Side-chain substitutions in a minibinder against pyrophosphatase PpaX

The target is pyrophosphatase PpaX from Mycoplasmatota.

Target sequence: MIKTVLFDLDGTLIQTTEIIIDTFKVTFKKYFPDLNLTETEYTNMLGQTLFTTFGYYASTKEQVDEIVQFYRAYSNDLIEQGLLAYPGAKDVLAFLKKKKITVGVVTSKMRKVAQHHLEITGLASYIDGLIGYEDVNEHKPSPEPIEKALALFNAKKTATVYVGDHENDIIAAKKAGIFTCAVTYSHRLKEMLSYQPDYVIDELNHIKDLV

Starting binder sequence: RKPGYPYSLRALALIHRRITKHIRAAQDRGGADSDLGRKLRELRKILLEMMIAYGGNDLEAFRSAYDRFEALYAEVVALDPSARSIMAGVDKAN

All structures and binding outcomes described here come from computation, and none has been measured.

The first round makes the substitution T20I in binder helix 1, and the variant underperforms the starting design in silico. T20 hydrogen-bonds to the backbone of target D198 and rests against target Y199. Isoleucine has no hydroxyl to make that bond, which may be why the variant cannot be placed reliably on the target. The starting design remains the running best.

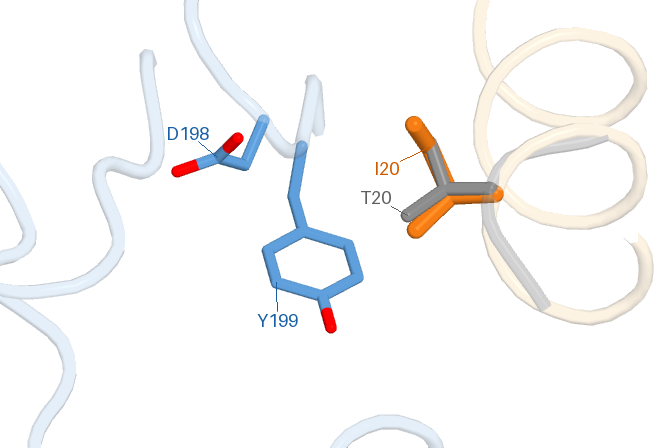
T20I overlaid on the earlier pose near target D198 and Y199, with the old side chain in gray, the new one in orange and target residues in blue. Here and below, any dashes link polar atoms that lie close in one sampled model; the discussion ignores those that don't recur across predictions.

Round two pairs R10M in helix 1 with L48R in helix 2 and is predicted to destabilize the complex. Binder R10 forms salt bridges with target D202 and E203, while binder L48 touches target Q196. The variant has no dependable bound structure. Removing a positive charge beside acidic residues is a plausible cause, but the two substitutions cannot be judged separately.

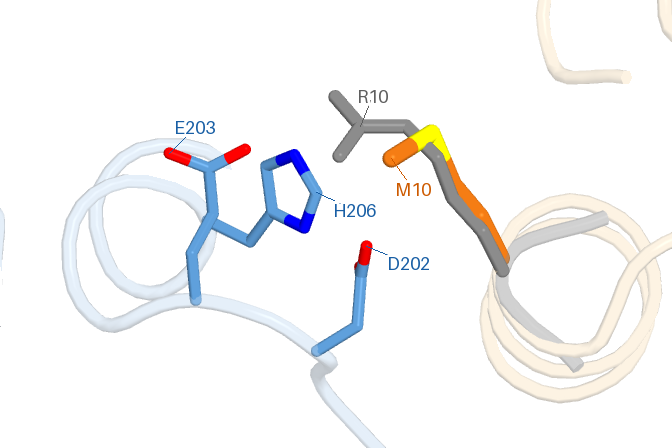
R10M beside target D202, E203 and H206.

With M51F and I52F together in helix 2, the modelled interaction gets weaker. M51 lies against target L193 and V200, and I52 against target K190 and L193. No clear binding arrangement emerges for the variant. Both positions stay hydrophobic, so at least one of the rigid rings may have the wrong size or shape.

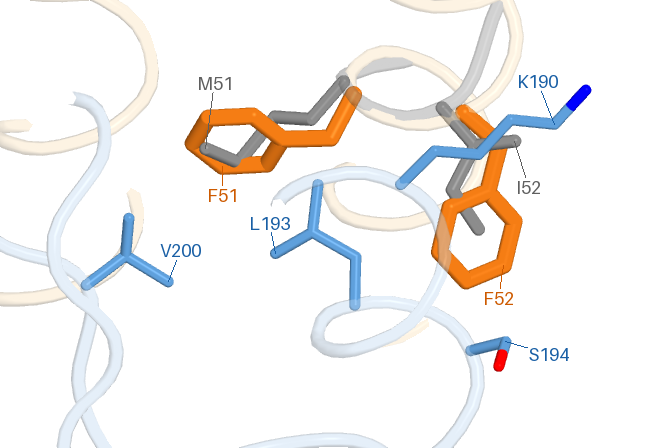
M51F and I52F superimposed on the earlier pose, with target K190, L193, S194 and V200.

R17K, in helix 1, underperforms in silico. The arginine lies against target V200 and H206, hydrogen-bonds to H206 and the V200 backbone, and forms a salt bridge with target D202. Lysine keeps the charge yet leaves the binder's placement uncertain, suggesting that positive charge alone is not enough here.

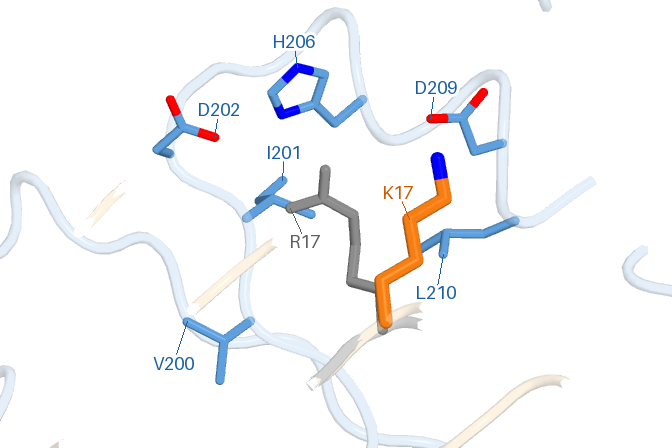
R17K overlaid on the earlier pose, near target V200, D202, H206 and D209.

R17Y at the same position is predicted to destabilize the complex. Tyrosine cannot reproduce the arginine's salt bridge, and without a trustworthy model of the complex there is no sign of what its ring or hydroxyl offers in return.

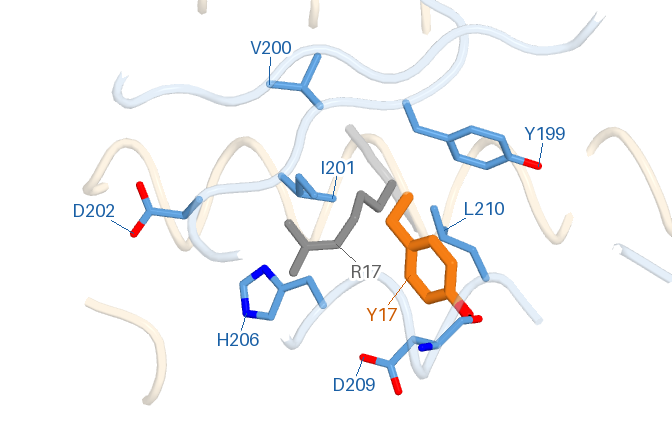
R17Y among target Y199, V200, I201, D202, H206, D209 and L210.

Round six introduces I52D, and the modelled interaction weakens. An isoleucine that covers target K190 and L193 gives way to a short, charged side chain, and the docking becomes unreliable. Any attraction to the lysine probably fails to repay the loss of nonpolar contact.

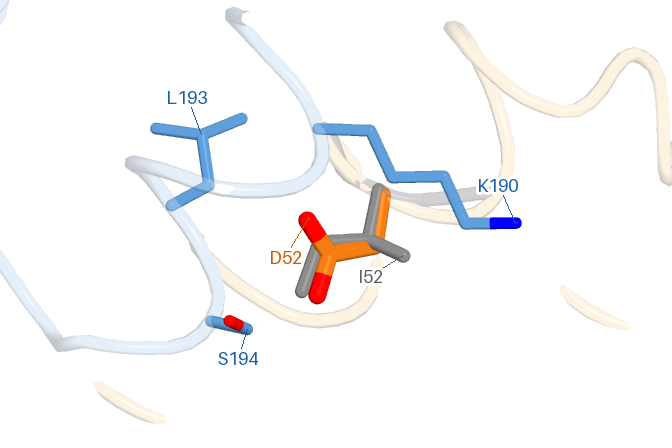
I52D laid onto the earlier pose, with target K190, L193 and S194.

L59P, in helix 3, leaves the predicted stability of the complex about the same. Neither leucine nor proline makes lasting contact with the target, which may explain the tolerance, although binder R17 loses its packing against target V200. The starting design is still the running best.

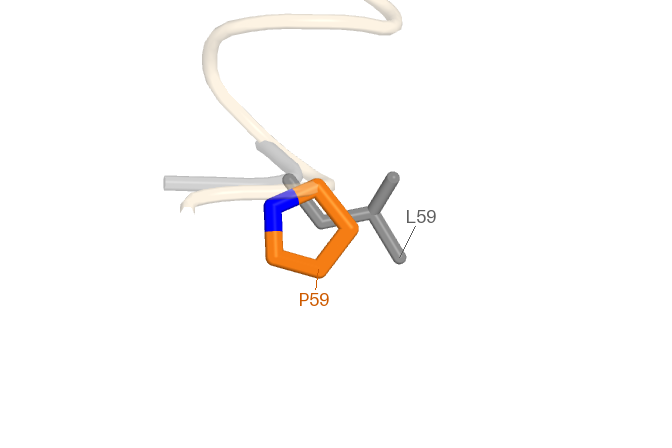
L59P, with no target residue close enough to be drawn.

Round eight combines L47V and L48N in helix 2, and the variant outperforms the starting design in silico. Position 47 has no persistent target contact before or after. Position 48 shifts from target Q196 to target L193, and binder R17 gains a salt bridge with target D209. These changes could reflect a better-seated binder, though neither substitution can take the credit alone. Both are carried forward in the new running best.

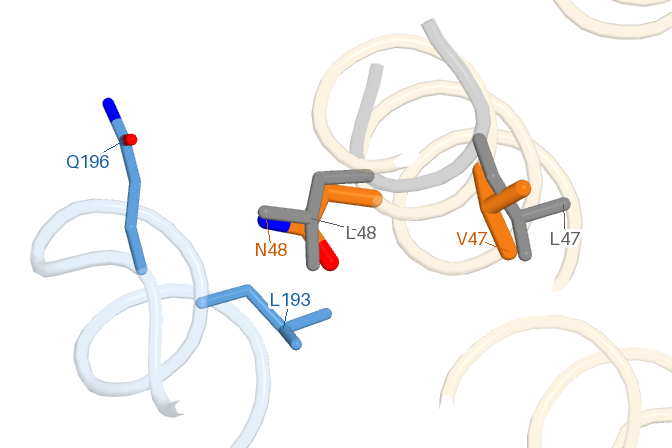
L47V and L48N with target L193 and Q196.

R10V is predicted to destabilize this new complex severely. Valine is short and uncharged, so it cannot keep the salt bridges to target D202 and E203, and no convincing bound structure is found. This single substitution supports the inference that the acidic loop favors a long, positive partner.

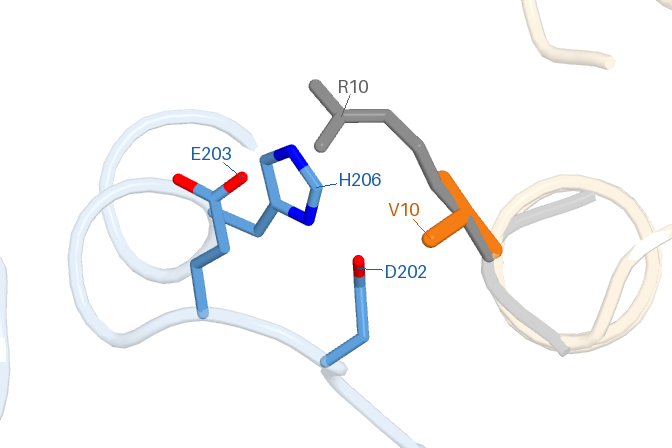
R10V superimposed on the earlier pose beside target D202, E203 and H206.

When T20W and R24Y enter helix 1 together, the modelled interaction gets much weaker. In the running best, T20 bonds to the backbone of target D198 and touches D198 and Y199, while binder R24 lies against target F179 and hydrogen-bonds to target Y199. The variant's placement is unresolved. Bulky rings could crowd this patch or break its hydrogen bonds, and either might be responsible.

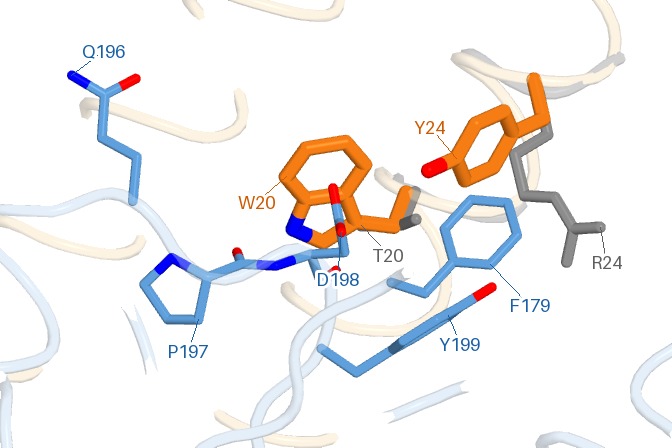
T20W and R24Y overlaid on the earlier pose, near target F179, D198 and Y199.

A13P in helix 1, together with R44K in helix 2, underperforms by a wide margin in silico. A13 sits against target V200, whereas R44 only grazes target P197 and D198. The variant gives no reliable complex. Proline lacks the amide hydrogen that helical bonding needs and is the likelier culprit, but this round does not isolate it.

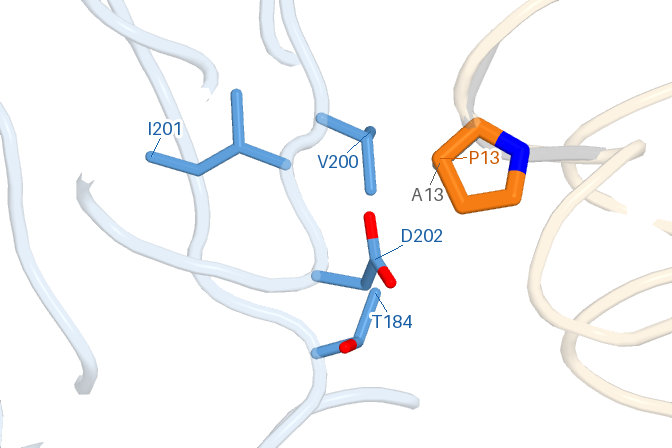
A13P laid onto the earlier pose, with target T184, V200, I201 and D202.

L9F, in helix 1, is predicted to destabilize the complex greatly. The leucine fits against target T184 and L189, and with phenylalanine the binder has no well-defined position. Since both side chains are nonpolar, the site appears to select for size and shape.

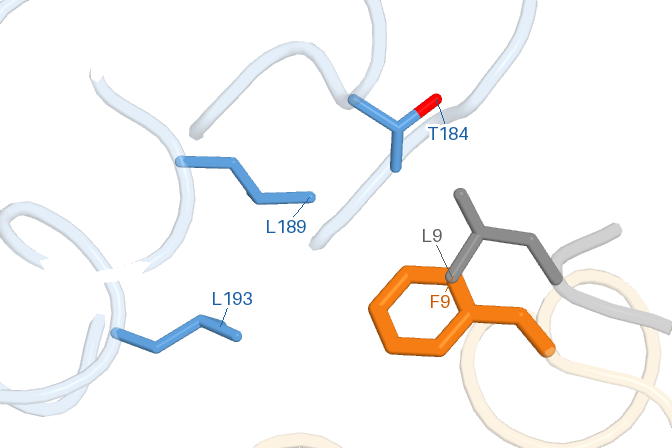
L9F beside target T184, L189 and L193.

Round thirteen makes R24Q and N48W, and the modelled interaction becomes far weaker. Glutamine may be too short to keep the arginine's contacts with target F179 and Y199, and tryptophan may be too large for the asparagine's place beside target L193. With two substitutions and no credible docking, the cause stays open.

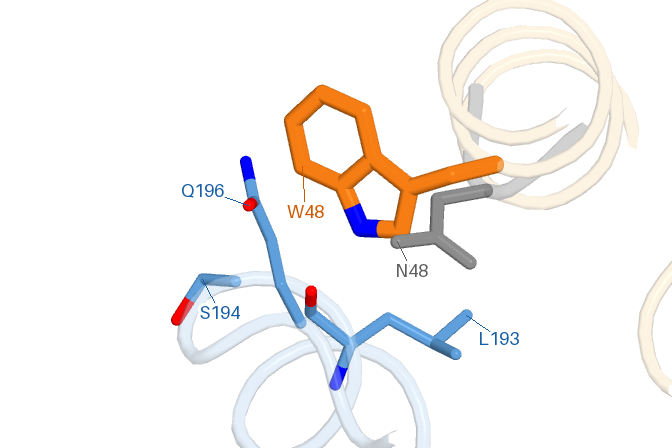
N48W with target L193, S194 and Q196.

R17F outperforms the running best in silico. It gives up the arginine's hydrogen bond to the target V200 backbone and its salt bridge with target D209. In exchange, the ring settles among target Y199, I201, D209 and L210, and binder R44 gains a hydrogen bond to the target D198 backbone. Covering this largely nonpolar surface seems to be worth more than the lost polar bonds. Lysine would offer neither the ring nor arginine's bonding pattern, and tyrosine's hydroxyl may be hard to bury, although both were tried before L47V and L48N were present. R17F is carried forward.

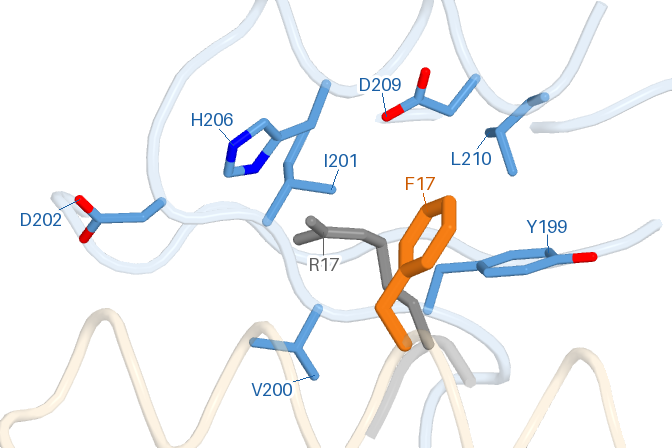
R17F among target Y199, V200, I201, D202, H206, D209 and L210.

T20I, now made in the design carrying F17, is predicted to destabilize the complex sharply. Again the hydroxyl that bonds to the target D198 backbone is removed, and again the binder cannot be placed with confidence. The preference for threonine holds in both backgrounds.

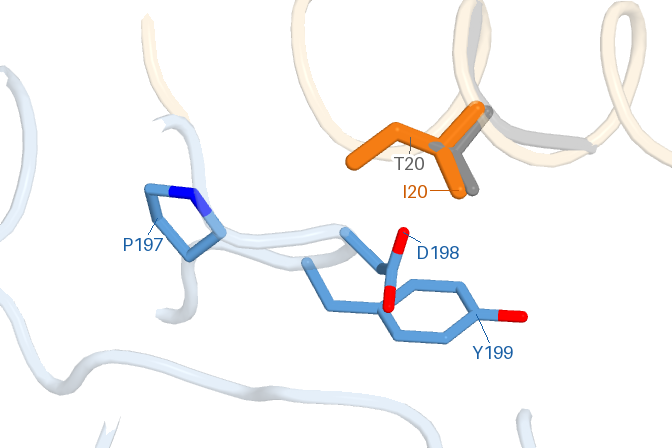
T20I superimposed on the earlier pose, with target P197, D198 and Y199.

With T20M, the modelled interaction gets much weaker. Methionine still lies against target D198 and Y199, but the hydrogen bond to the D198 backbone is gone. Taken with the isoleucine results, this suggests that nonpolar contact cannot replace a small side chain with a well-placed hydroxyl.

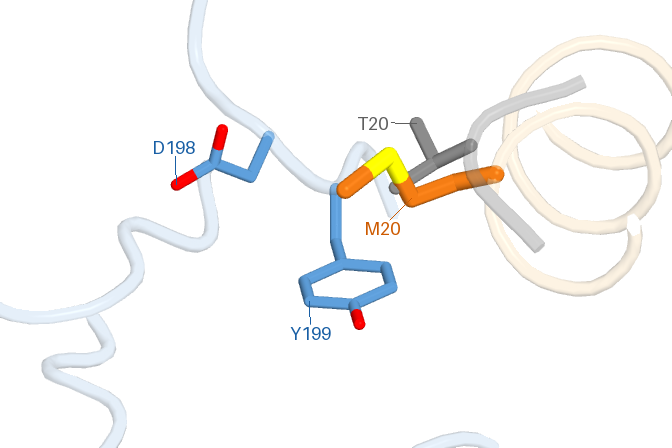
T20M beside target D198 and Y199.

G55V, in helix 2, is predicted to stabilize the complex greatly. Glycine makes no sustained contact with the target, whereas valine reaches target L189, which binder L9 also touches. The added side chain probably extends this hydrophobic patch, and replacing a flexible glycine may also steady the helix. G55V joins the running best.

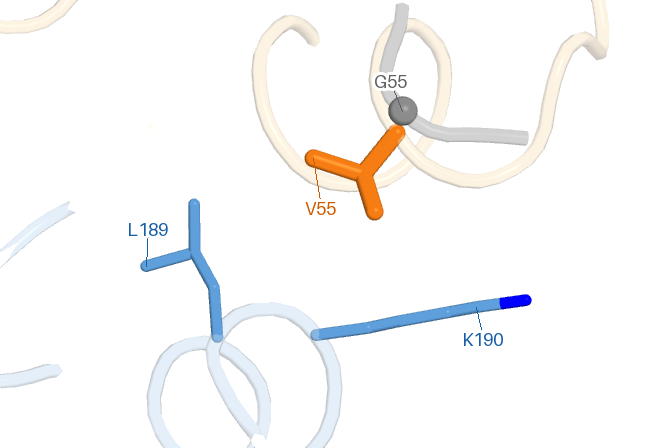
G55V with target L189 and K190.

A13G underperforms the running best heavily in silico. Without the alanine methyl group, position 13 only brushes target V200. Binder L9 loses contact with target L189, and binder F17 loses the contact it has with target H206 in the running best. New contacts from binder H16 to target D198 and from binder N48 to target Q196 do not compensate. The methyl group may help seat all of helix 1, and alanine is retained.

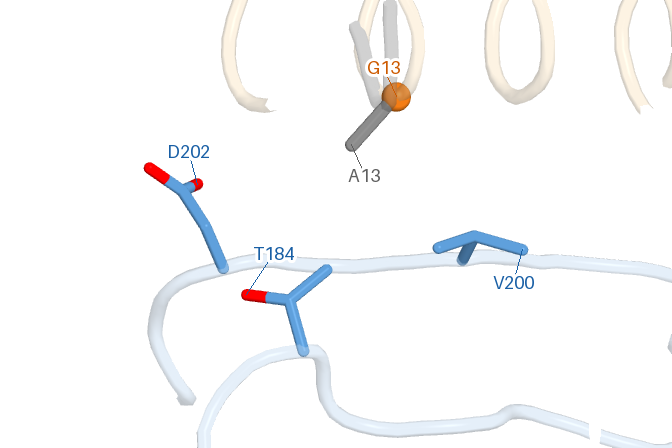
A13G near target T184, V200 and D202.

The best design of the series carries R17F, L47V, L48N and G55V. It far outperforms the starting design in silico, and its interface is predicted with confidence.

Final binder sequence: RKPGYPYSLRALALIHFRITKHIRAAQDRGGADSDLGRKLRELRKIVNEMMIAYVGNDLEAFRSAYDRFEALYAEVVALDPSARSIMAGVDKAN

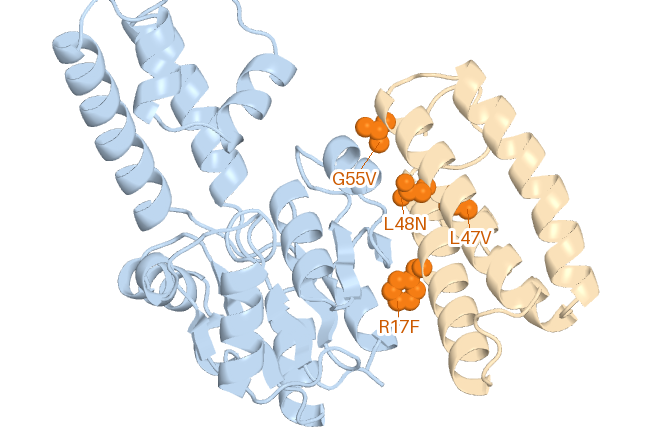
The whole final complex, with the target in pale blue, the binder in pale orange and the side chains that differ from the start as orange spheres.

Against this target, the predictions favor two binder helices that cover a nonpolar surface and make polar bonds around it. On helix 1, they favor leucine at position 9 against target T184 and L189, alanine at 13 against target V200, and phenylalanine at 17 among target Y199, I201, H206, D209 and L210. On helix 2, they favor aliphatic side chains: M51 on target L193 and V200, I52 on target K190 and L193, and V55 on target L189. Binder H16 also covers target Y199 and V200, but is never varied.

The favored polar residues are arginine at binder position 10, paired with target D202, and threonine at 20, bonded to the target D198 backbone. Binder R24, R44 and N48 add hydrogen bonds to target Y199, D198 and L193 respectively, with R44 also forming a salt bridge to D198, although none of these positions is varied alone.

The predictions disfavor removing the charge at binder position 10, the methyl group at 13 or the hydroxyl at 20. They also disfavor phenylalanine at 9, lysine or tyrosine at 17, and aspartate at 52. Paired substitutions give less certain warnings against proline at 13 and larger aromatic side chains at 20, 24, 48, 51 and 52. Added hydrophobic surface is favored where it meets a matching part of the target, as at positions 17 and 55.